# Side-chain substitutions at the interface of a nanobody and a bacterial MPN domain protein

## Starting design

The starting design is a 126-residue nanobody (VHH) that has no well-defined position on its target, a bacterial MPN domain-containing protein. All structures and binding outcomes here come from modeled complexes, not from experiments.

Target sequence: MRINFYDARIADDSRTILVKEKGINCESQKTDCPEEISRMLKTLLHMDELAEEHIYMIALNHTCKILGMFLISKGTVSESPASPREIFIRAALIGAVQIILCHNHPSGNPVPSECDMELTKRLKAGGELLNIRLADHIIIGRGSYLSFKEAKLL

Starting nanobody: QVQLVESGGGPVEAGGSLRLSCAASGRINSNYAMAWFRQAPGKEREFLSVLFLESSITSIADSVKGRFTMSRDPAKITVYLQMNGLKPEDTAVYYCAAQSLKGVSNIGNPNSYDDWGQGTQVTVSS

Numbering runs sequentially along each chain, with no antibody scheme applied. All substitutions are in the binder, and each variant is compared with the parent sequence, meaning the best design up to that point.

## The CDR3 loop

The L101M+K102L+V104G+G108S variant is predicted to bind far more tightly than the starting design, and it becomes the parent sequence. The nanobody now takes up a defined position. Its Met101 rests against target Pro110 and Val111 and makes a backbone hydrogen bond to Ser144, while its Leu102 only grazes the neighboring loops. Binder Gly104 pairs backbone to backbone with Tyr145 in a target strand, and binder Ser108 hydrogen-bonds to the backbone of target Glu150. Nonpolar packing and strand pairing plausibly anchor the loop, although no single substitution can be credited.

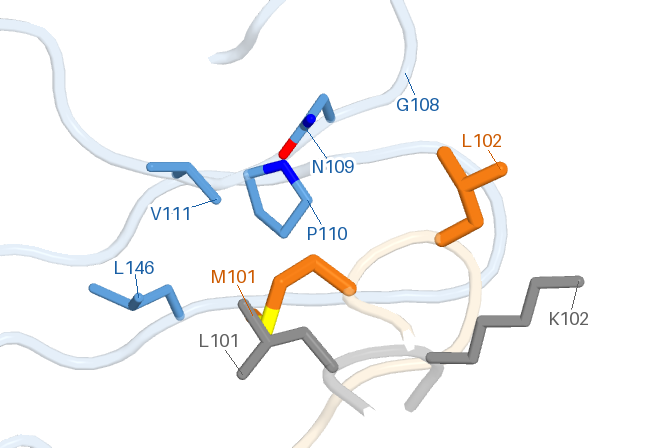
L101M and K102L near target Gly108, Asn109, Pro110, Val111 and Leu146, with old side chains in gray, new ones in orange and target residues in blue. Only one of the repeated predictions is pictured each time, with dashes for its possible hydrogen bonds; the discussion ignores those that don't recur across predictions.

## CDR2 and CDR3 contacts

Given F52N, the variant is expected to fall far short of the parent sequence. In the parent, Phe52 of CDR2 lies against target Val111 and Leu146; with asparagine there, no reliable binding arrangement emerges. A small polar amide is probably a poor substitute for an aromatic ring on this hydrophobic patch.

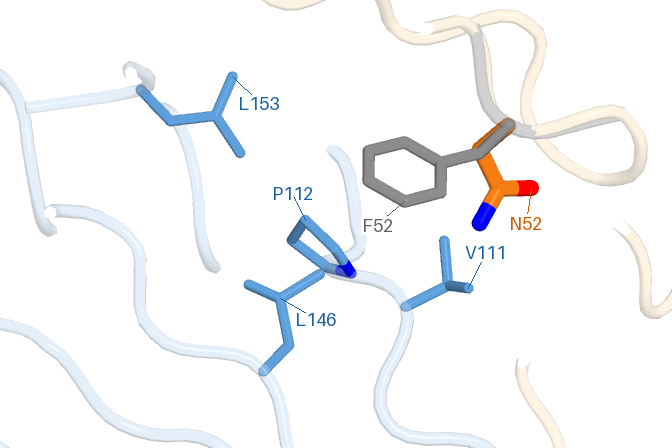
F52N beside target Val111, Pro112, Leu146 and Leu153, with the variant laid onto the parent's pose.

The prediction for I57E+G103A+G104K+S108R is that binding weakens greatly, and the nanobody's placement becomes uncertain. The substitutions alter the Gly104 and Ser108 hydrogen-bonding sites, add a methyl group at the lightly engaged position 103, and remove Ile57, which contacts target Ser113, Glu114 and Met117. A glutamate near target Glu114 could be repelled, but that effect cannot be separated from the others.

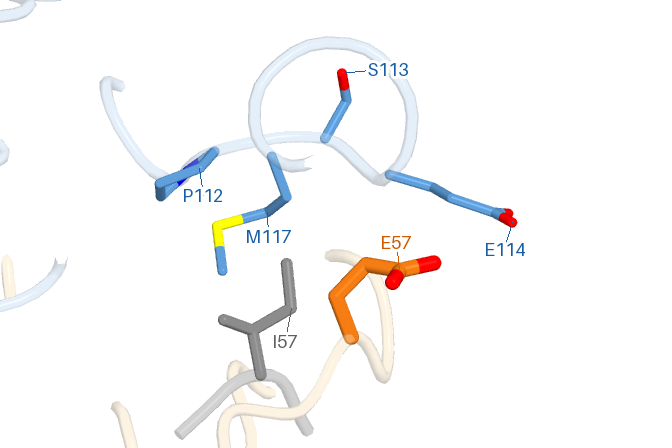
I57E near target Pro112, Ser113, Glu114 and Met117.

Under F52W, predicted binding is much worse. Tryptophan keeps the phenylalanine's contacts with target Val111 and Leu146 and extends to Pro112, Ala151 and Leu153. Binder Ser59 trades side-on contact with target Lys152 for a hydrogen bond to its backbone, and Gly104 loses its pairing with target Tyr145. The larger ring may shift the nanobody enough to disturb CDR3, so touching more of the target need not mean a better fit.

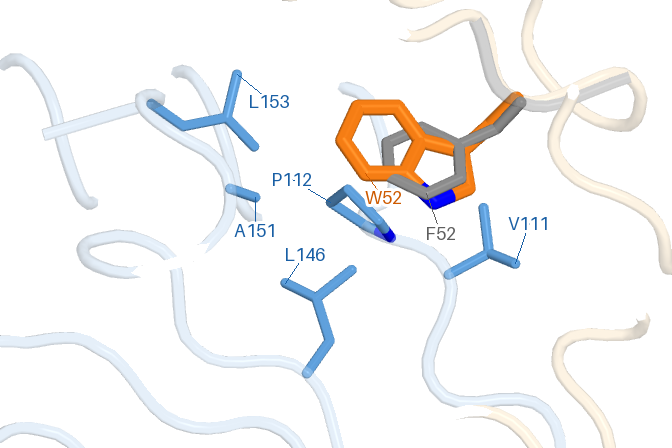
F52W among target Val111, Pro112, Leu146, Ala151 and Leu153.

Modeled binding by the F52P+S59E+S105G+I107V variant trails far behind that of the parent sequence, with no dependable pose. Besides removing the Phe52 ring, it replaces Ser59, which hydrogen-bonds to the backbone of target Ala151 and lies against Lys152 and Leu153. It also trims binder Ser105 and Ile107, which rest on target Tyr145 and Ala151, respectively. The other results at position 52 suggest that proline there could be enough to cause the decline.

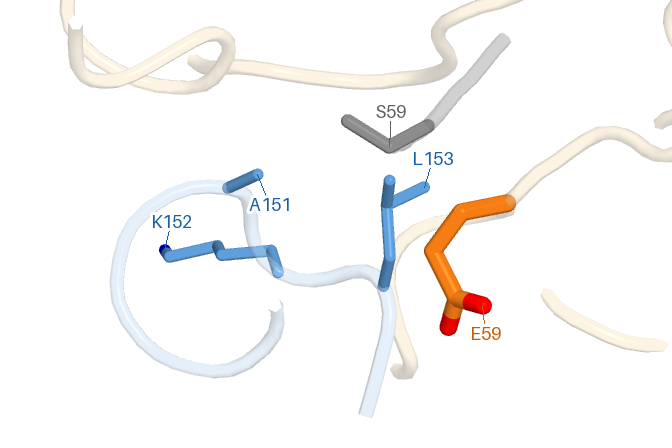
S59E beside target Ala151, Lys152 and Leu153.

For V50I+L102W+S105F+S108R, the likely result is much worse binding, and the model cannot place the nanobody with confidence. In the parent, Val50 and Leu102 merely brush the target, whereas Ser105 sits against target Tyr145 and Ser108 bonds to the Glu150 backbone. Every replacement is larger than the original, so crowding is a possible but unconfirmed cause.

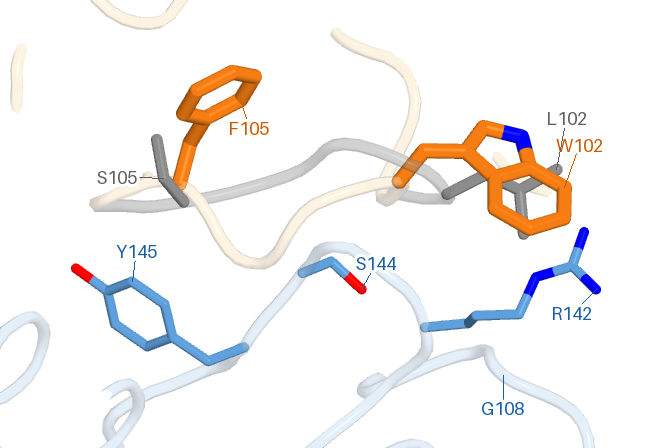
L102W and S105F near target Gly108, Arg142, Ser144 and Tyr145, with the variant laid onto the parent's pose.

The N106H variant is predicted to form a much weaker complex than the parent sequence. Histidine preserves the asparagine's hydrogen bond to target Glu150 but no longer nestles against that residue. Binder Ser59 gains a bond to the target Lys152 backbone, while the pairing of Gly104 with target Tyr145 disappears. The rigid ring may satisfy Glu150 only by displacing the adjacent part of CDR3.

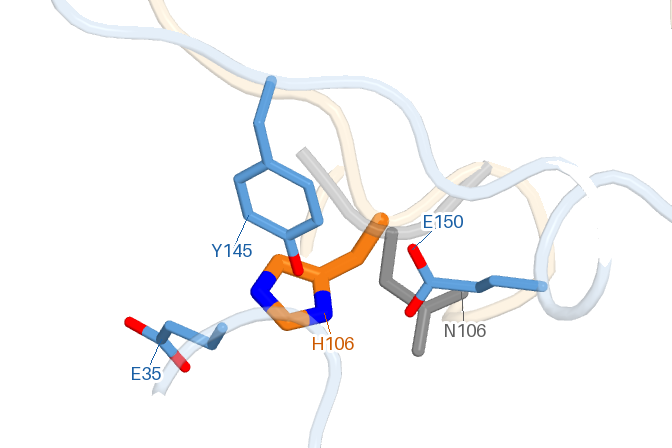
N106H near target Glu35, Tyr145 and Glu150.

With F52L, expected binding falls well below that of the parent sequence. Leucine still reaches target Val111 but misses Leu146. Binder Ile57 shifts from target Glu114 to Pro112, Ser59 gains a bond to the Lys152 backbone, and Gly104 again separates from Tyr145. Because smaller and larger hydrophobic residues both fare poorly, position 52 appears to need the particular shape of phenylalanine.

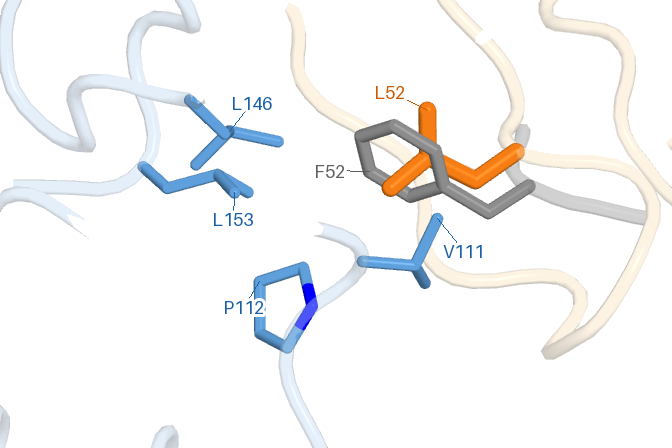
F52L among target Val111, Pro112, Leu146 and Leu153.

The models suggest that L102F+G104L+I107V+S108P weakens binding sharply. Binder Phe102 settles against target Gly108 and Asn109, and Val107 still meets Ala151. Leu104 retains the backbone pairing with target Tyr145 and adds contact with Pro110 and Leu146. However, Pro108, which has no hydrogen-bond donor, only leans on target Glu150. Binder Asn106 also loses its bond to Glu150, and Ile57 leaves Glu114. These losses may outweigh the added packing, and the Tyr145 pairing is evidently not sufficient by itself.

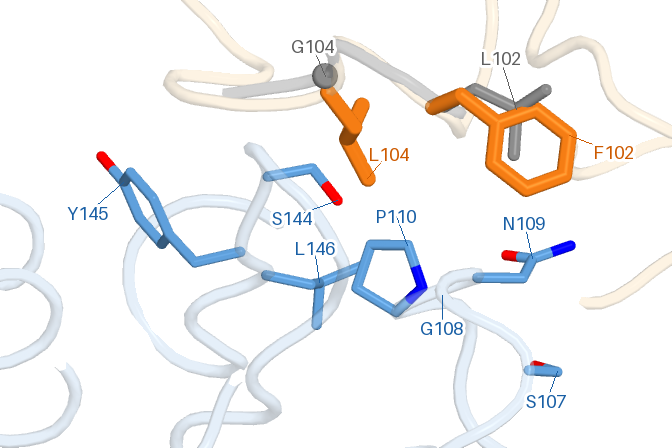
L102F and G104L near target Gly108, Asn109, Pro110, Ser144, Tyr145 and Leu146.

## CDR2 beside the target's Pro112 loop

Under S55H, computed binding is essentially unaffected, and the parent sequence is retained. Binder Ser55 makes only glancing contact with target Val111 and Pro112. Histidine extends this to Ser113 but forms no hydrogen bond, which suggests that the site has room for a larger residue without rewarding size alone.

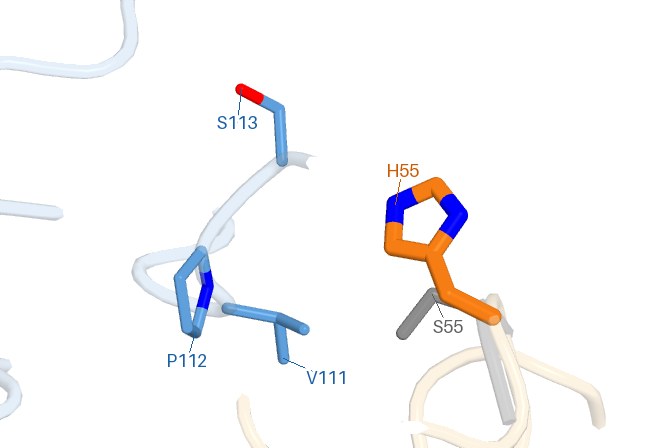
S55H beside target Val111, Pro112 and Ser113.

Predicted binding by the S55N variant surpasses that of the parent sequence, and the substitution is carried forward. Asparagine turns the serine's loose contact into a hydrogen bond to the backbone of target Pro112. Proline offers only its carbonyl oxygen for such a bond, and the amide seems to have the reach and geometry to donate to it.

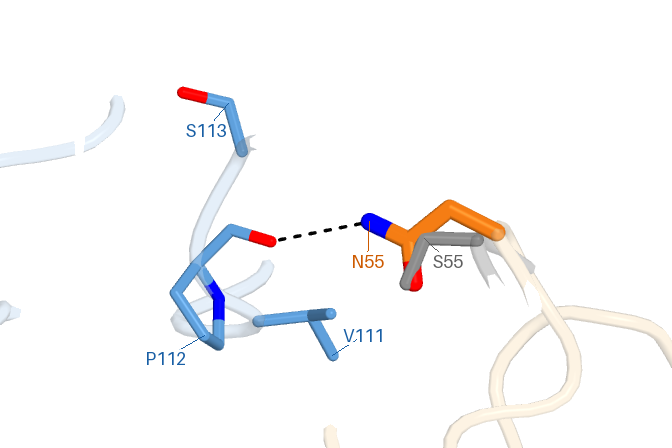
S55N beside target Val111, Pro112 and Ser113.

## CDR3 along the target's strand and helix

For G103T+I107V, the likely result is better binding, and both substitutions enter the parent sequence. Binder Thr103 skims target Gly143 and Ser144 as glycine did, and Val107 rests on Ala151 as isoleucine did. Elsewhere, binder Ser59 exchanges packing on target Lys152 for a bond to its backbone, and Asn106 loses its hydrogen bond to Glu150. These contacts do not clearly explain the gain. I107V also occurred in poorly performing combinations, showing how little a combined result says about each member.

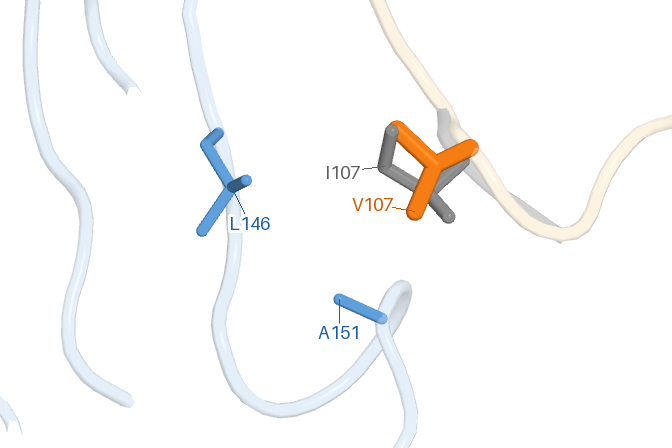
I107V near target Leu146 and Ala151.

The L102F+S105T+V107F+S108Q variant is predicted to bind far less tightly than the parent sequence. Binder Phe102 adds target Gly108 to the leucine's contact with Asn109, and Phe107 reaches Leu146 as well as Ala151. Gln108 bonds to the backbone of target Lys149 and Glu150 and lies against Glu150 and Lys152. Binder Glu54, Ser59 and Met101 also gain packing. However, Thr105 loosens from target Tyr145, and Gly104 loses its pairing there. The added bulk may lift CDR3 away from the strand.

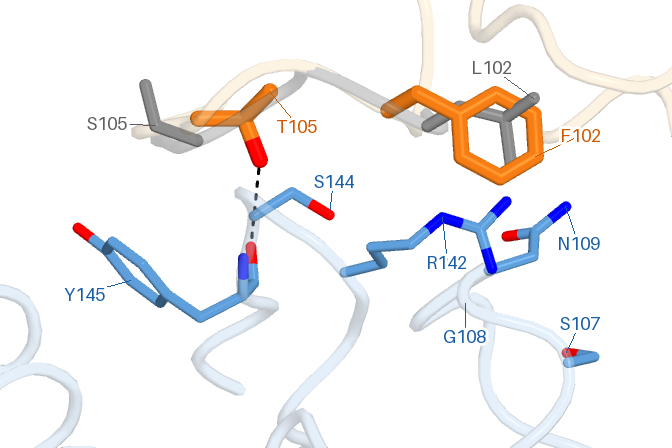
L102F and S105T near target Gly108, Asn109, Arg142, Ser144 and Tyr145.

Given S108R alone, the variant is expected to fall far short of the parent sequence. Arginine keeps the bond to the target Glu150 backbone and lies along Glu150 and Lys152. Target Lys152 gains a salt bridge with binder Asp62 and contact with Ser59, but leaves framework residue Phe47. The Gly104 pairing with target Tyr145 is also lost. A long side chain here seems to rearrange the interface at a cost the salt bridge does not repay, and it may have contributed to the earlier declines involving S108R.

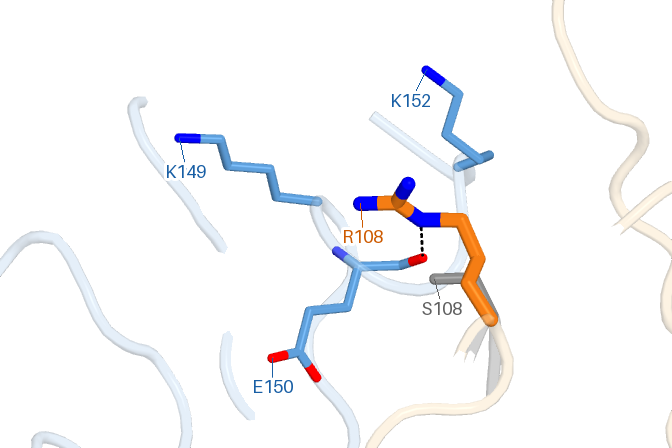
S108R beside target Lys149, Glu150 and Lys152.

The prediction for G104D is that binding weakens. Aspartate forfeits the backbone bond to target Tyr145 and only brushes Ser144, while binder Ser108 picks up contact with Lys152. Leucine preserved that bond in an earlier combination, so a side chain does not rule it out. A carboxylate may simply be ill suited to such a close approach to the strand.

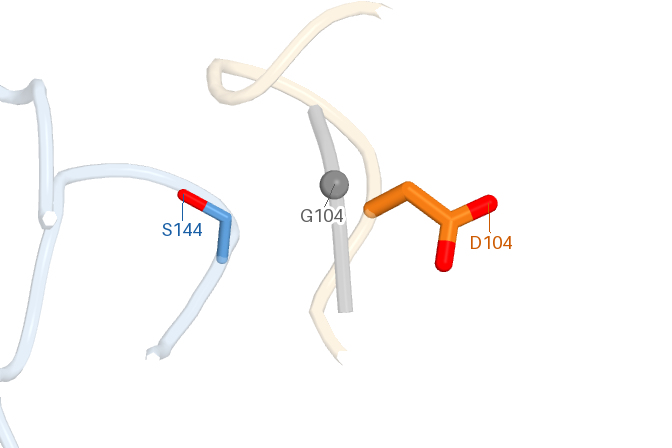
G104D near target Ser144.

## Contacts across the three CDRs

Under N31Y+F52I+N106H+S108N, predicted binding is much worse, and no reliable pose remains. In the parent, Asn31 of CDR1 hydrogen-bonds to target Asn109, Phe52 covers Val111, Pro112 and Leu146, and Asn106 and Ser108 engage Glu150. Since N106H and other replacements of Phe52 were unfavorable on their own, the result says little about position 31.

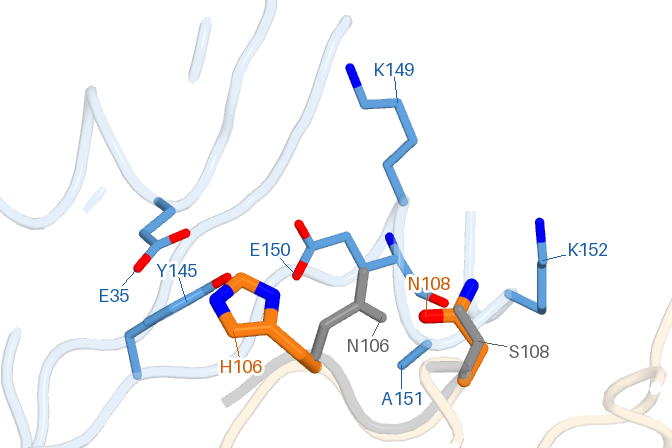
N106H and S108N near target Tyr145, Lys149, Glu150, Ala151 and Lys152, with the variant laid onto the parent's pose.

Modeled binding by the N55K variant trails that of the parent sequence. Lysine gives up the hydrogen bond to the target Pro112 backbone and only grazes Pro112 and Ser113. Binder Ile57 also leaves target Glu114, and Ser59 reverts from hydrogen bonding to packing at Lys152. Although lysine is a donor, it is probably too long and flexible to replace the amide.

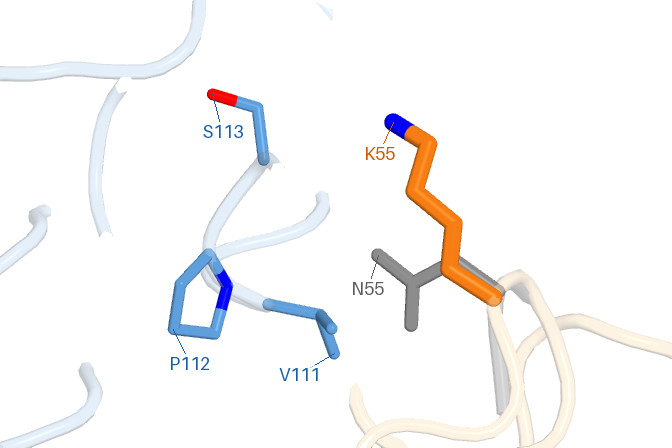
N55K beside target Val111, Pro112 and Ser113.

For S59T+L102I, the likely result is worse binding, so the parent sequence stands. Binder Ile102 keeps the contact with target Asn109 and adds a backbone hydrogen bond to Ser144. Thr59 retains the bond to the target Ala151 backbone and packs against Ala151 and Leu153, but loses the bond to Lys152. That loss is a plausible cause, although neither substitution is tested alone.

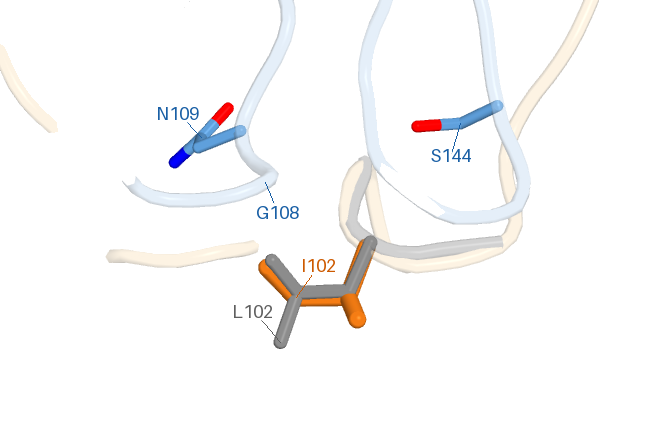
L102I near target Gly108, Asn109 and Ser144.

## What the target favors

The best design carries S55N+L101M+K102L+G103T+V104G+I107V+G108S. It has a confidently modeled interface and is predicted to bind far better than the starting nanobody.

Final nanobody: QVQLVESGGGPVEAGGSLRLSCAASGRINSNYAMAWFRQAPGKEREFLSVLFLENSITSIADSVKGRFTMSRDPAKITVYLQMNGLKPEDTAVYYCAAQSMLTGSNVSNPNSYDDWGQGTQVTVSS

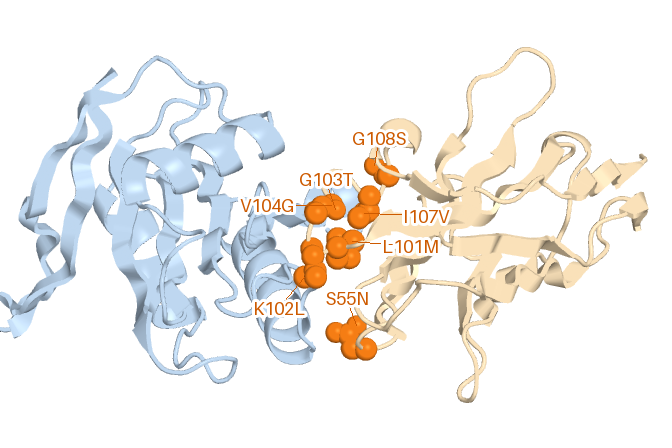
The final complex, with the target in pale blue, the binder in pale orange and side chains that differ from the start as orange spheres.

The predictions favor close-fitting nonpolar side chains over the target's hydrophobic surface. Binder Phe52 covers Val111, Pro112 and Leu146, and no tested replacement matches it. Met101 on target Pro110 and Val111, Ile57 on Glu114 and Met117, and Val107 on Ala151 extend this packing. Leu102 on target Asn109 and Phe47 on Lys152 add to it, though none of these supporting positions is tested alone.

The predictions also favor small residues that hydrogen-bond to the target's backbone. These are binder Gly104 at Tyr145, Asn55 at Pro112, Ser59 at Ala151 and Lys152, and Ser108 at Glu150. Binder Ser105 and Asn106 sit compactly against target Tyr145 and Glu150, while Asn31 and Glu54 hydrogen-bond to target Asn109.

The models disfavor changing the ring at binder position 52, placing lysine at 55 or aspartate at 104, and introducing bulk such as histidine at 106 or arginine at 108. Above all, they argue against gaining contacts at the expense of the backbone pairing between binder Gly104 and target Tyr145.